# Designing a minibinder for the antiterminator Rof

Our target was the transcriptional antiterminator Rof from Chitinibacteraceae.

Target sequence: MTHKPYQPIDSDLYDYLELACTNHYKLHVERVGAPEVDGHAKTLFDRDQTEYLQLETHEGLVDVRLDDLNAITPRDRGALFGRIVYR

Starting binder: NKLSKSSRRRKFKLFLIRRKNSQTLEINFKNHTVVIEFPENISKEELKKKFEKMVKEIREIAEKEKIDEKELKRVLKLLNVILEHFLKKLQ

A model of the two together, with the target as the first chain:
């Protein structure tokens, strides 16, 4: 159980995450109240009406709530987009 | 509770395919594939024309397949963001 209700992000912002997963981008992820994390975008999933981005990091899988995102930046050469702000 | 399941997963895929001196942007939309190809040193004006061609094809598919206007607007908005990103790289 989380102590804050999940607030869905804008559909336009969700689309970048889906592209990142589709293209298996290595993302730099900036988060609210947690350290930045780098990882390959693996999948998007829902759990208890909360949406998560699953990253494959050097130390294993990390699940990031979508409403905790500040920004994402693909590190891949030729990525379709640059830094996208989520706040 | 499903790992790969999302309530708002979209039905289109978009890939950038890099070749020696060119790039191919491919979108799979409603079982159709739309492709534009351009050299890495393309001019901004020619890149815009390539994207306009892709947008035209997407609109034609949307009309043929009777795609919801909301879904079409999302795809077109995304393509515009991608275009702006590439334009920044060109100078």
């Amino acid at each position: 159980m989380t102590h804050k209700p999940y607030q869905p992000i804008d559909s336009d912002l969700y689309d970048y995450l889906e592209l990142a997963c589709t293209n298996h981008y290595k993302l730099h992820v900036e988060r609210v109240g947690a350290p930045e994390v780098d990882g390959h975008a693996k999948t998007l999933f829902d759990r208890d009406q909360t949406e998560y981005l699953q990253l494959e990091t050097h130390e294993g899988l990390v699940d990031v709530r979508l409403d905790d995102l500040n920004a994402i930046t693909p590190r891949d050469r030729g990525a379709l987009f640059g830094r996208i702000v989520y706040r | 509770n499903k790992l790969s399941k999302s309530s708002r997963r979209r039905k289109f895929k978009l890939f950038l395919i890099r070749r020696k001196n060119s790039q191919t942007l491919e979108i799979n939309f409603k079982n159709h594939t739309v492709v534009i190809e351009f050299p890495e040193n393309i001019s901004k004006e020619e890149l815009k024309k390539k994207f306009e061609k892709m947008v035209k094809e997407i609109r034609e598919i949307a009309e043929k397949e009777k795609i919801d206007e909301k879904e079409l607007k999302r795809v077109l908005k995304l393509l515009n963001v991608i275009l702006e990103h590439f334009l920044k790289k060109l100078q």

Nothing here was measured experimentally: every structure and binding effect is a computational prediction.

## K77F, L78F and K89R

We begin in the binder's second helix, where K77 formed a salt bridge with target D12, L78 packed against target Y16 and L19, and K89 grazed target G78 and A79. When we put K77F, L78F and K89R into the binder, predicted affinity fell sharply.

No reliable pose emerged. Losing a charge pair while crowding the helix face with rings may explain it. The starting design remained our baseline.

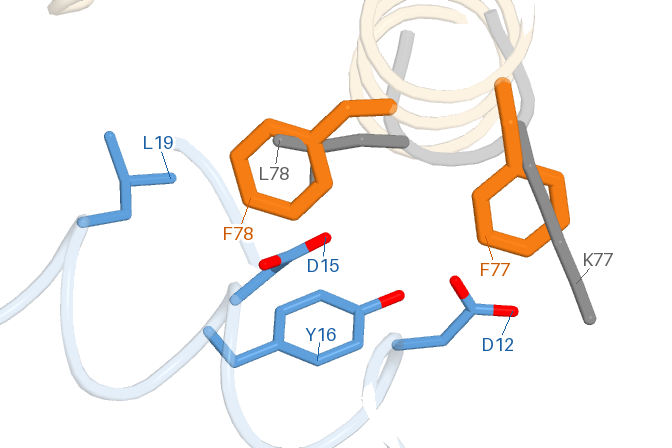
Binder mutations L78F and K77F beside target D12, D15, Y16 and L19, with old side chains gray, new ones orange and target residues blue. Here and below, any dashes link polar atoms that lie close in one sampled model; the description keeps to bonds found in a majority of the models.

## L3M, R8T and K89I

Binder R8 had several jobs: a hydrogen bond to the target's I9 backbone, packing on Y14 and E51, and a salt bridge with E51. L3 and K89 only brushed the target. The verdict on L3M, R8T and K89I: probably a worse binder.

None of the new residues kept a steady contact, and binder S7 lost its backbone hydrogen bond to target D46. Threonine presumably lacked arginine's reach and charge. We kept the baseline.

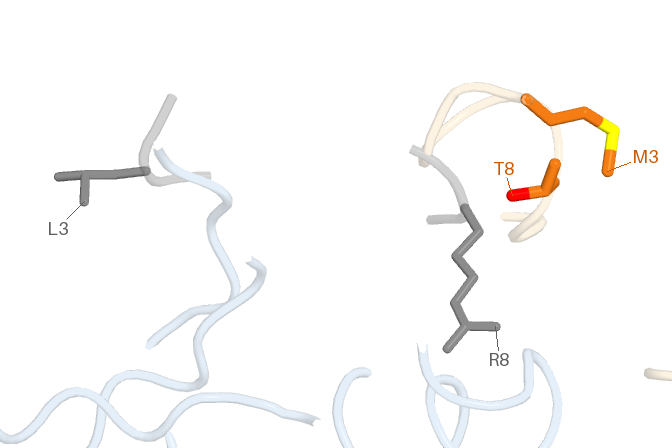
Binder mutations R8T and L3M, with the old binder laid onto the new pose and no target residue close enough to draw.

## L3K, R9K, L14I and H85N

Binder L3 and R9 were marginal contacts. L14, on the first strand, packed on target L19 and L80 and hydrogen-bonded through its backbone to N23. H85 bonded to the target's A79 and G82 backbone and packed on L80 and F81. Probably, L3K, R9K, L14I and H85N left the binder holding Rof more tightly.

K3 gained packing on target F45 and a salt bridge with D63, while K9 had no steady partner. I14 kept the N23 bond, which binder L16 now made too. N85 retained the packing and bonded to the target's A79 and L80 backbone. The new polar contacts may have helped, but no mutation could be singled out. This became the baseline.

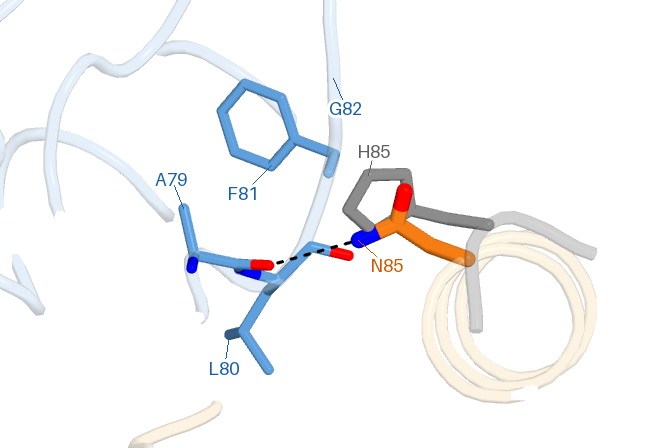
Binder mutation H85N beside target A79, L80, F81 and G82.

## N28L and I82A

Binder N28 had no steady target contact, while I82 packed on target L80. In silico, the N28L and I82A variant's affinity declined relative to the baseline.

L28 stayed off the interface, A82 scarcely reached L80, and binder N85 and K89 each lost a hydrogen bond to that target loop. The loop may have been held more loosely, though either mutation could have been responsible. Neither was kept.

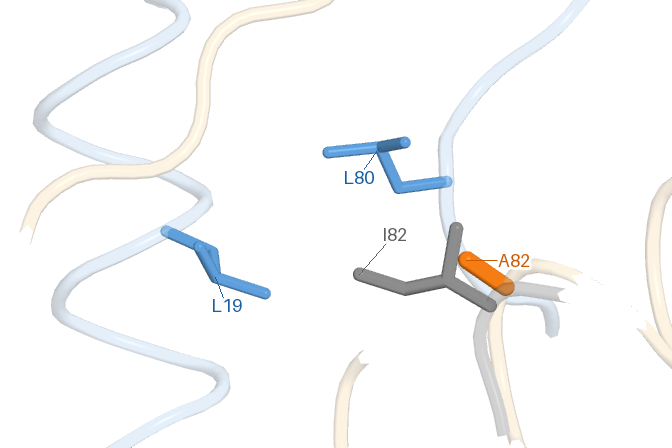
Binder mutation I82A beside target L19 and L80.

## K5F, R10P and K89Q

In the binder's opening loop, K5 skimmed target D46 and R10 formed a salt bridge with E18. Binder K89 bonded to the target's A79 backbone. When we introduced K5F, R10P and K89Q, predicted affinity rose.

F5 settled against target Y6, P8, D46, Q49 and E51. P10 packed on Y14 and E18, and binder K9 took over the E18 salt bridge. The ring's broad packing plausibly outweighed the hydrogen bonds lost at binder S4 and Q89. All three mutations entered the baseline.

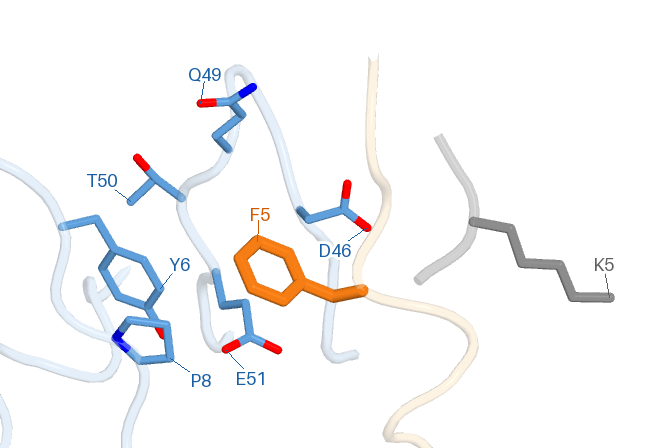
Binder mutation K5F beside target Y6, P8, D46, Q49, T50 and E51, with the old binder laid onto the new pose.

## P10Y, I14W and R74Y

Binder P10 lay on target Y14 and E18, I14 packed on L19 and bonded to N23, and R74 paired with D15. Our reading of P10Y, I14W and R74Y: probably a much worse binder.

The model found no convincing complex. The rings may have been too bulky, and tyrosine could not replace arginine's charge. The baseline stood.

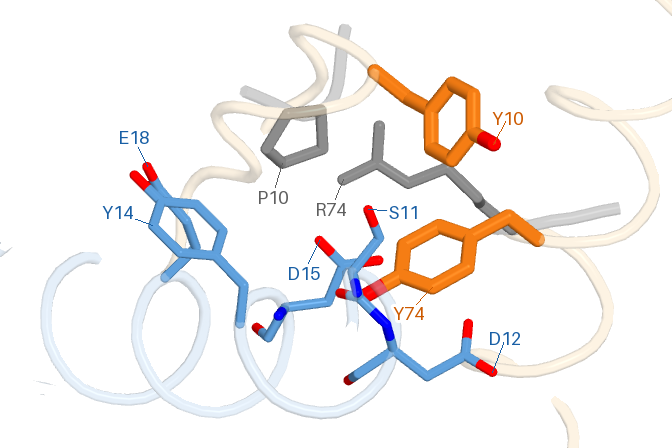
Binder mutations R74Y and P10Y beside target S11, D12, Y14, D15 and E18, with the variant laid onto the earlier pose.

## F5K, I14T and F86N

Here, binder F5 covered the patch around target Y6 and D46, I14 touched L19 and N23, and F86 packed on L80. In all likelihood, F5K, I14T and F86N left the binder gripping far less tightly.

The pose shifted. K5 and N86 only grazed the target, and T14 kept L19 but lost the N23 bond. Stripping hydrophobic surface from separate anchors probably loosened the whole interface, so we stayed with the baseline.

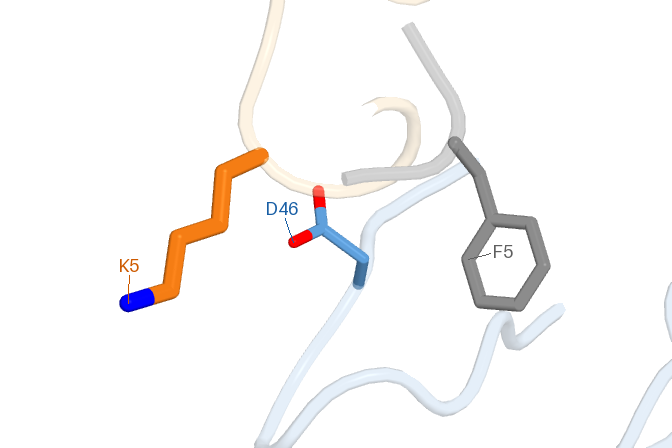
Binder mutation F5K beside target D46, with the old binder laid onto the new pose.

## K9N, R18Q, N85L and F86V

Binder K9 paired with target E18, and R18 bonded to the target's R77 backbone despite their like charges. Binder N85 and F86 held the loop around target L80. In silico, affinity with K9N, R18Q, N85L and F86V dropped far below the baseline's.

There was no dependable pose to inspect. Leucine cannot make asparagine's side-chain hydrogen bond and K9N removed a charge, so lost polar contacts were one plausible cause. Nothing carried forward.

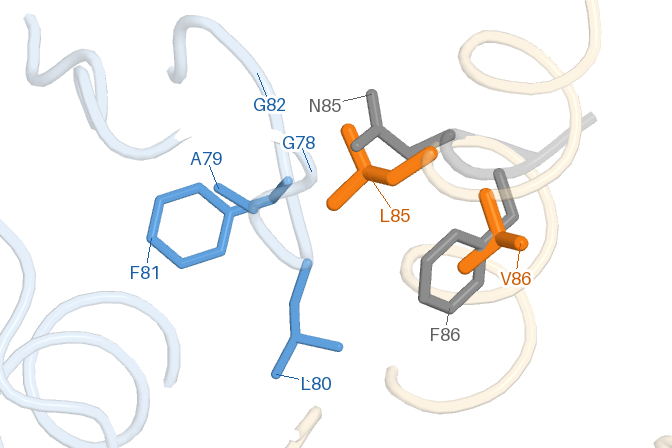
Binder mutations N85L and F86V beside target G78, A79, L80, F81 and G82, with the variant laid onto the earlier pose.

## F5L, V75A and K77R

Back to binder F5, which reached target Y6 and P8, and K77, which paired with D12; V75 had no steady contact. When we put in F5L, V75A and K77R, predicted affinity held about level.

L5 gave up Y6 and P8 but packed on target D46, Q49, T50 and E51. R77 bridged to both D12 and D15, while binder K9 lost its salt bridge. Gains and losses may have cancelled, and the baseline stayed.

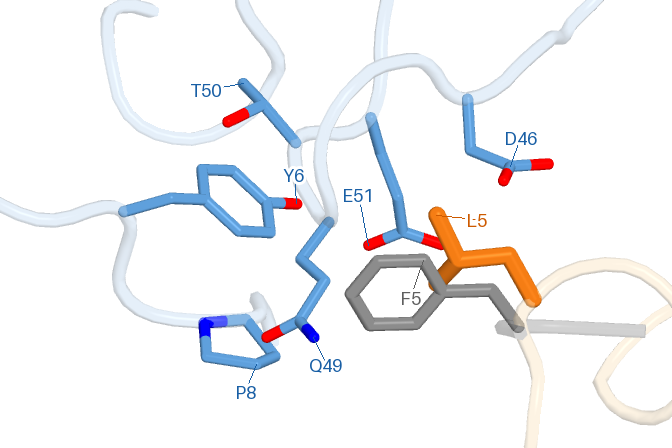
Binder mutation F5L beside target Y6, P8, D46, Q49, T50 and E51.

## K9F, L16M, R74K and L78M

Binder K9 and R74 paired with target E18 and D15, respectively. L16 touched target N23 and L80, and L78 packed on D15, Y16 and L19. The call on K9F, L16M, R74K and L78M: probably a far worse binder.

Both methionines preserved their contacts, and K74 kept its bridge and added a hydrogen bond to target S11. But F9 had no steady partner, and binder F5 slipped off target Y6, P8 and D46. That suggested trouble in the opening loop. We kept none of these.

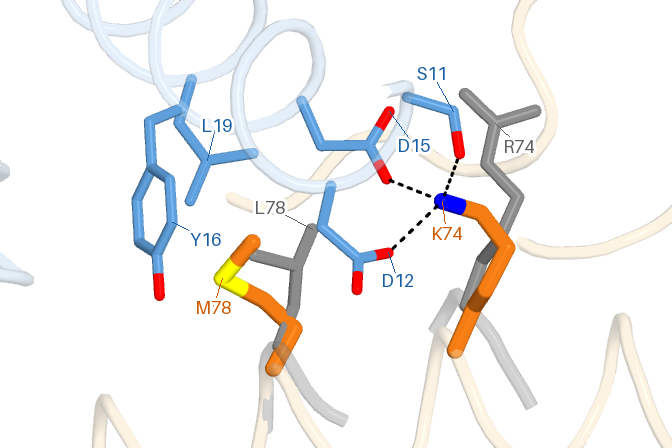
Binder mutations L78M and R74K beside target S11, D12, D15, Y16 and L19.

## R8W, K9N, R74E and L78M

Binder R8, K9 and R74 paired with target E51, E18 and D15, respectively, while L78 lay against Y16 and L19. Probably, R8W, K9N, R74E and L78M left the binder attached far more weakly.

No credible pose formed. Removing positive charges from opposite an acidic surface, and facing D15 with another acid, offered a likely reason. The baseline was unchanged.

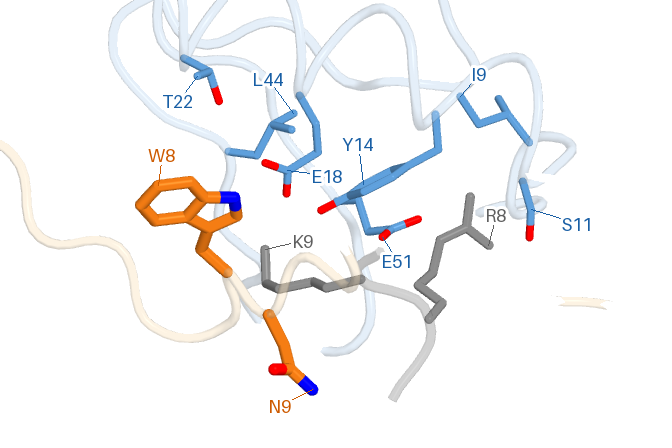
Binder mutations R8W and K9N beside target I9, S11, Y14, E18, T22, L44 and E51, with the variant laid onto the earlier pose.

## Q23N and R74K

These mutations were conservative. Binder Q23 brushed target G78, and R74 bridged to D15. In silico, the Q23N and R74K variant's affinity fell below the baseline's.

N23 of the binder made no steady contact, and K74 again engaged target D15 and S11. Binder P10 and K77 lost packing on target Y14 and D12, but the contacts gave no clear explanation. We retained the baseline.

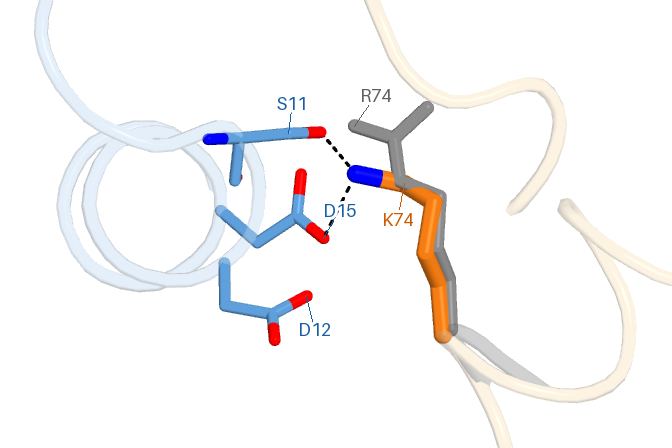
Binder mutation R74K beside target S11, D12 and D15.

## P10E, F12I, V81T and F86M

Binder P10 packed on target Y14 and E18, F12 grazed D15, V81 packed on Y16, and F86 on L80. When we made P10E, F12I, V81T and F86M, predicted affinity fell.

T81 added a hydrogen bond to Y16, but I12 remained marginal, M86 hardly reached L80, and E10 lost contact. Target E18 may have repelled the new glutamate. The baseline stood.

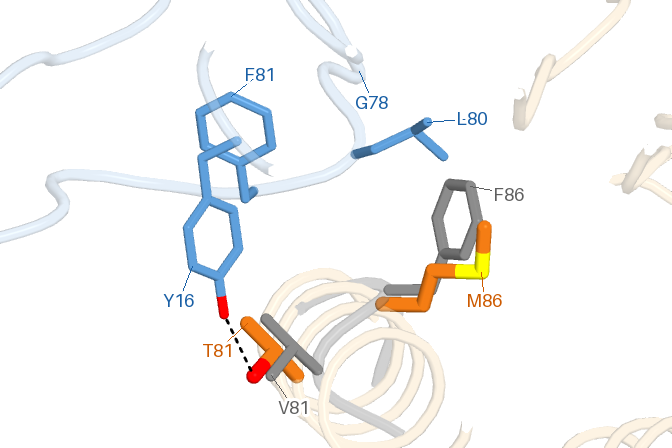
Binder mutations V81T and F86M beside target Y16, G78, L80 and F81.

## R18L, Q23E and L78W

Binder R18 bonded to the target's R77 backbone, Q23 skimmed G78, and L78 rested on D15, Y16 and L19. Our assessment of R18L, Q23E and L78W: probably a much worse binder.

The complex could not be modelled confidently. As with L78F, a ring may have overfilled leucine's site, though losing R18 could also have mattered. We kept the baseline.

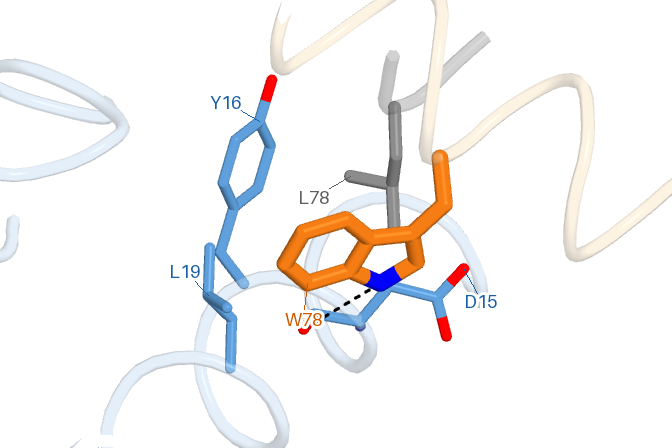
Binder mutation L78W beside target D15, Y16 and L19.

## H32S and I82A

Binder H32 sat in a loop with no steady target contact, and I82 packed on target L80. Probably, H32S and I82A left the binder holding on more tightly.

S32 stayed off the interface, A82 still packed on L80, and binder P10 lost target Y14. These contacts did not explain the gain. I82A had earlier accompanied a decline, so its partner mutation or the changed background presumably mattered. This became the baseline.

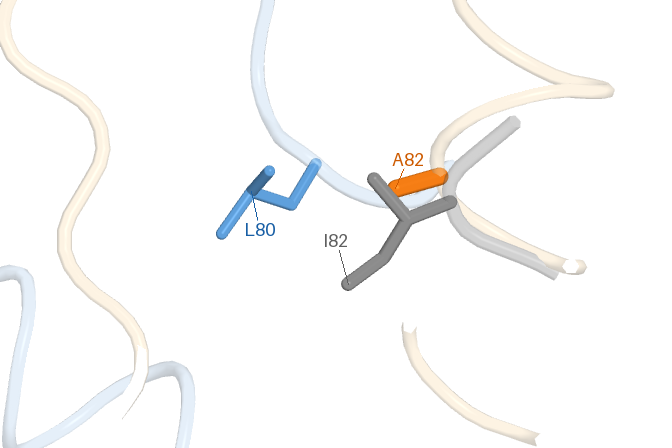
Binder mutation I82A beside target L80.

## K3T, R8Y, V81L and N85R

Binder K3 had no steady contact by now. R8 engaged target I9, Y14 and E51, V81 packed on Y16, and N85 held the A79 to F81 loop. In silico, affinity with K3T, R8Y, V81L and N85R declined steeply from the baseline.

No trustworthy pose remained. R8Y removed the charge facing E51, and the larger helix residues may have crowded the target. None was kept.

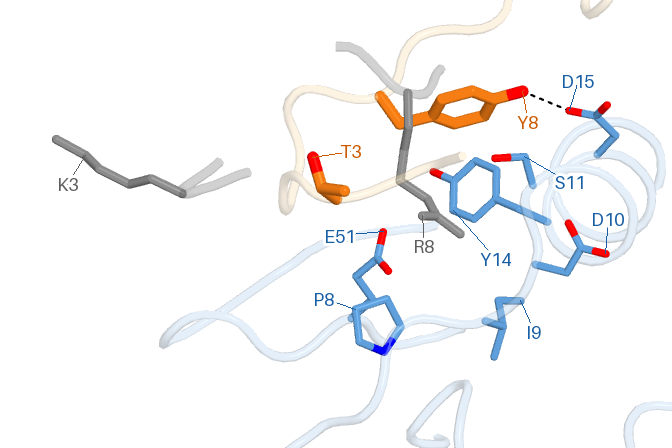
Binder mutations R8Y and K3T beside target P8, I9, D10, S11, Y14, D15 and E51, with the variant laid onto the earlier pose.

## What Rof asks of a binder

The best design carried L3K, K5F, R9K, R10P, L14I, H32S, I82A, H85N and K89Q. It had a confidently modelled interface and was predicted to bind far better than the start.

Its sequence: NKKSFSSRKPKFKIFLIRRKNSQTLEINFKNSTVVIEFPENISKEELKKKFEKMVKEIREIAEKEKIDEKELKRVLKLLNVALENFLKQLQ

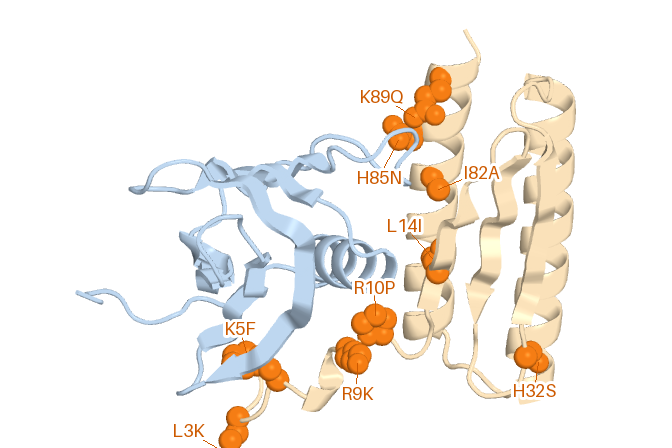
The whole final complex, with the target pale blue, the binder pale orange and side chains that differ from the start as orange spheres.

Because mutations came in groups, the lessons are inferences. In the binder's opening loop, the predictions favor a hydrophobic residue at 5, phenylalanine or perhaps leucine, against target D46, Q49 and E51. They favor arginine at 8 for target I9, Y14 and E51, and proline at 10 against E18.

Along the binder's strand, they favor I14, F15 and L16 on target L19, T22 and L80, with backbone hydrogen bonds to N23, and R18 against the target's R77 backbone.

On the binder's helix, they favor positive charges at 74 and 77 for target D15 and D12, and modest aliphatic residues at 78 and 81 against Y16. Around target L80, they favor N85 for backbone hydrogen bonding and F86 for packing, with alanine sufficient at 82 in this background.

They argue against removing the binder's positive charges opposite Rof's acidic residues, placing acids at 10 or 74, trading hydrophobic anchors for polar ones, and forcing aromatic rings into positions 14 or 78.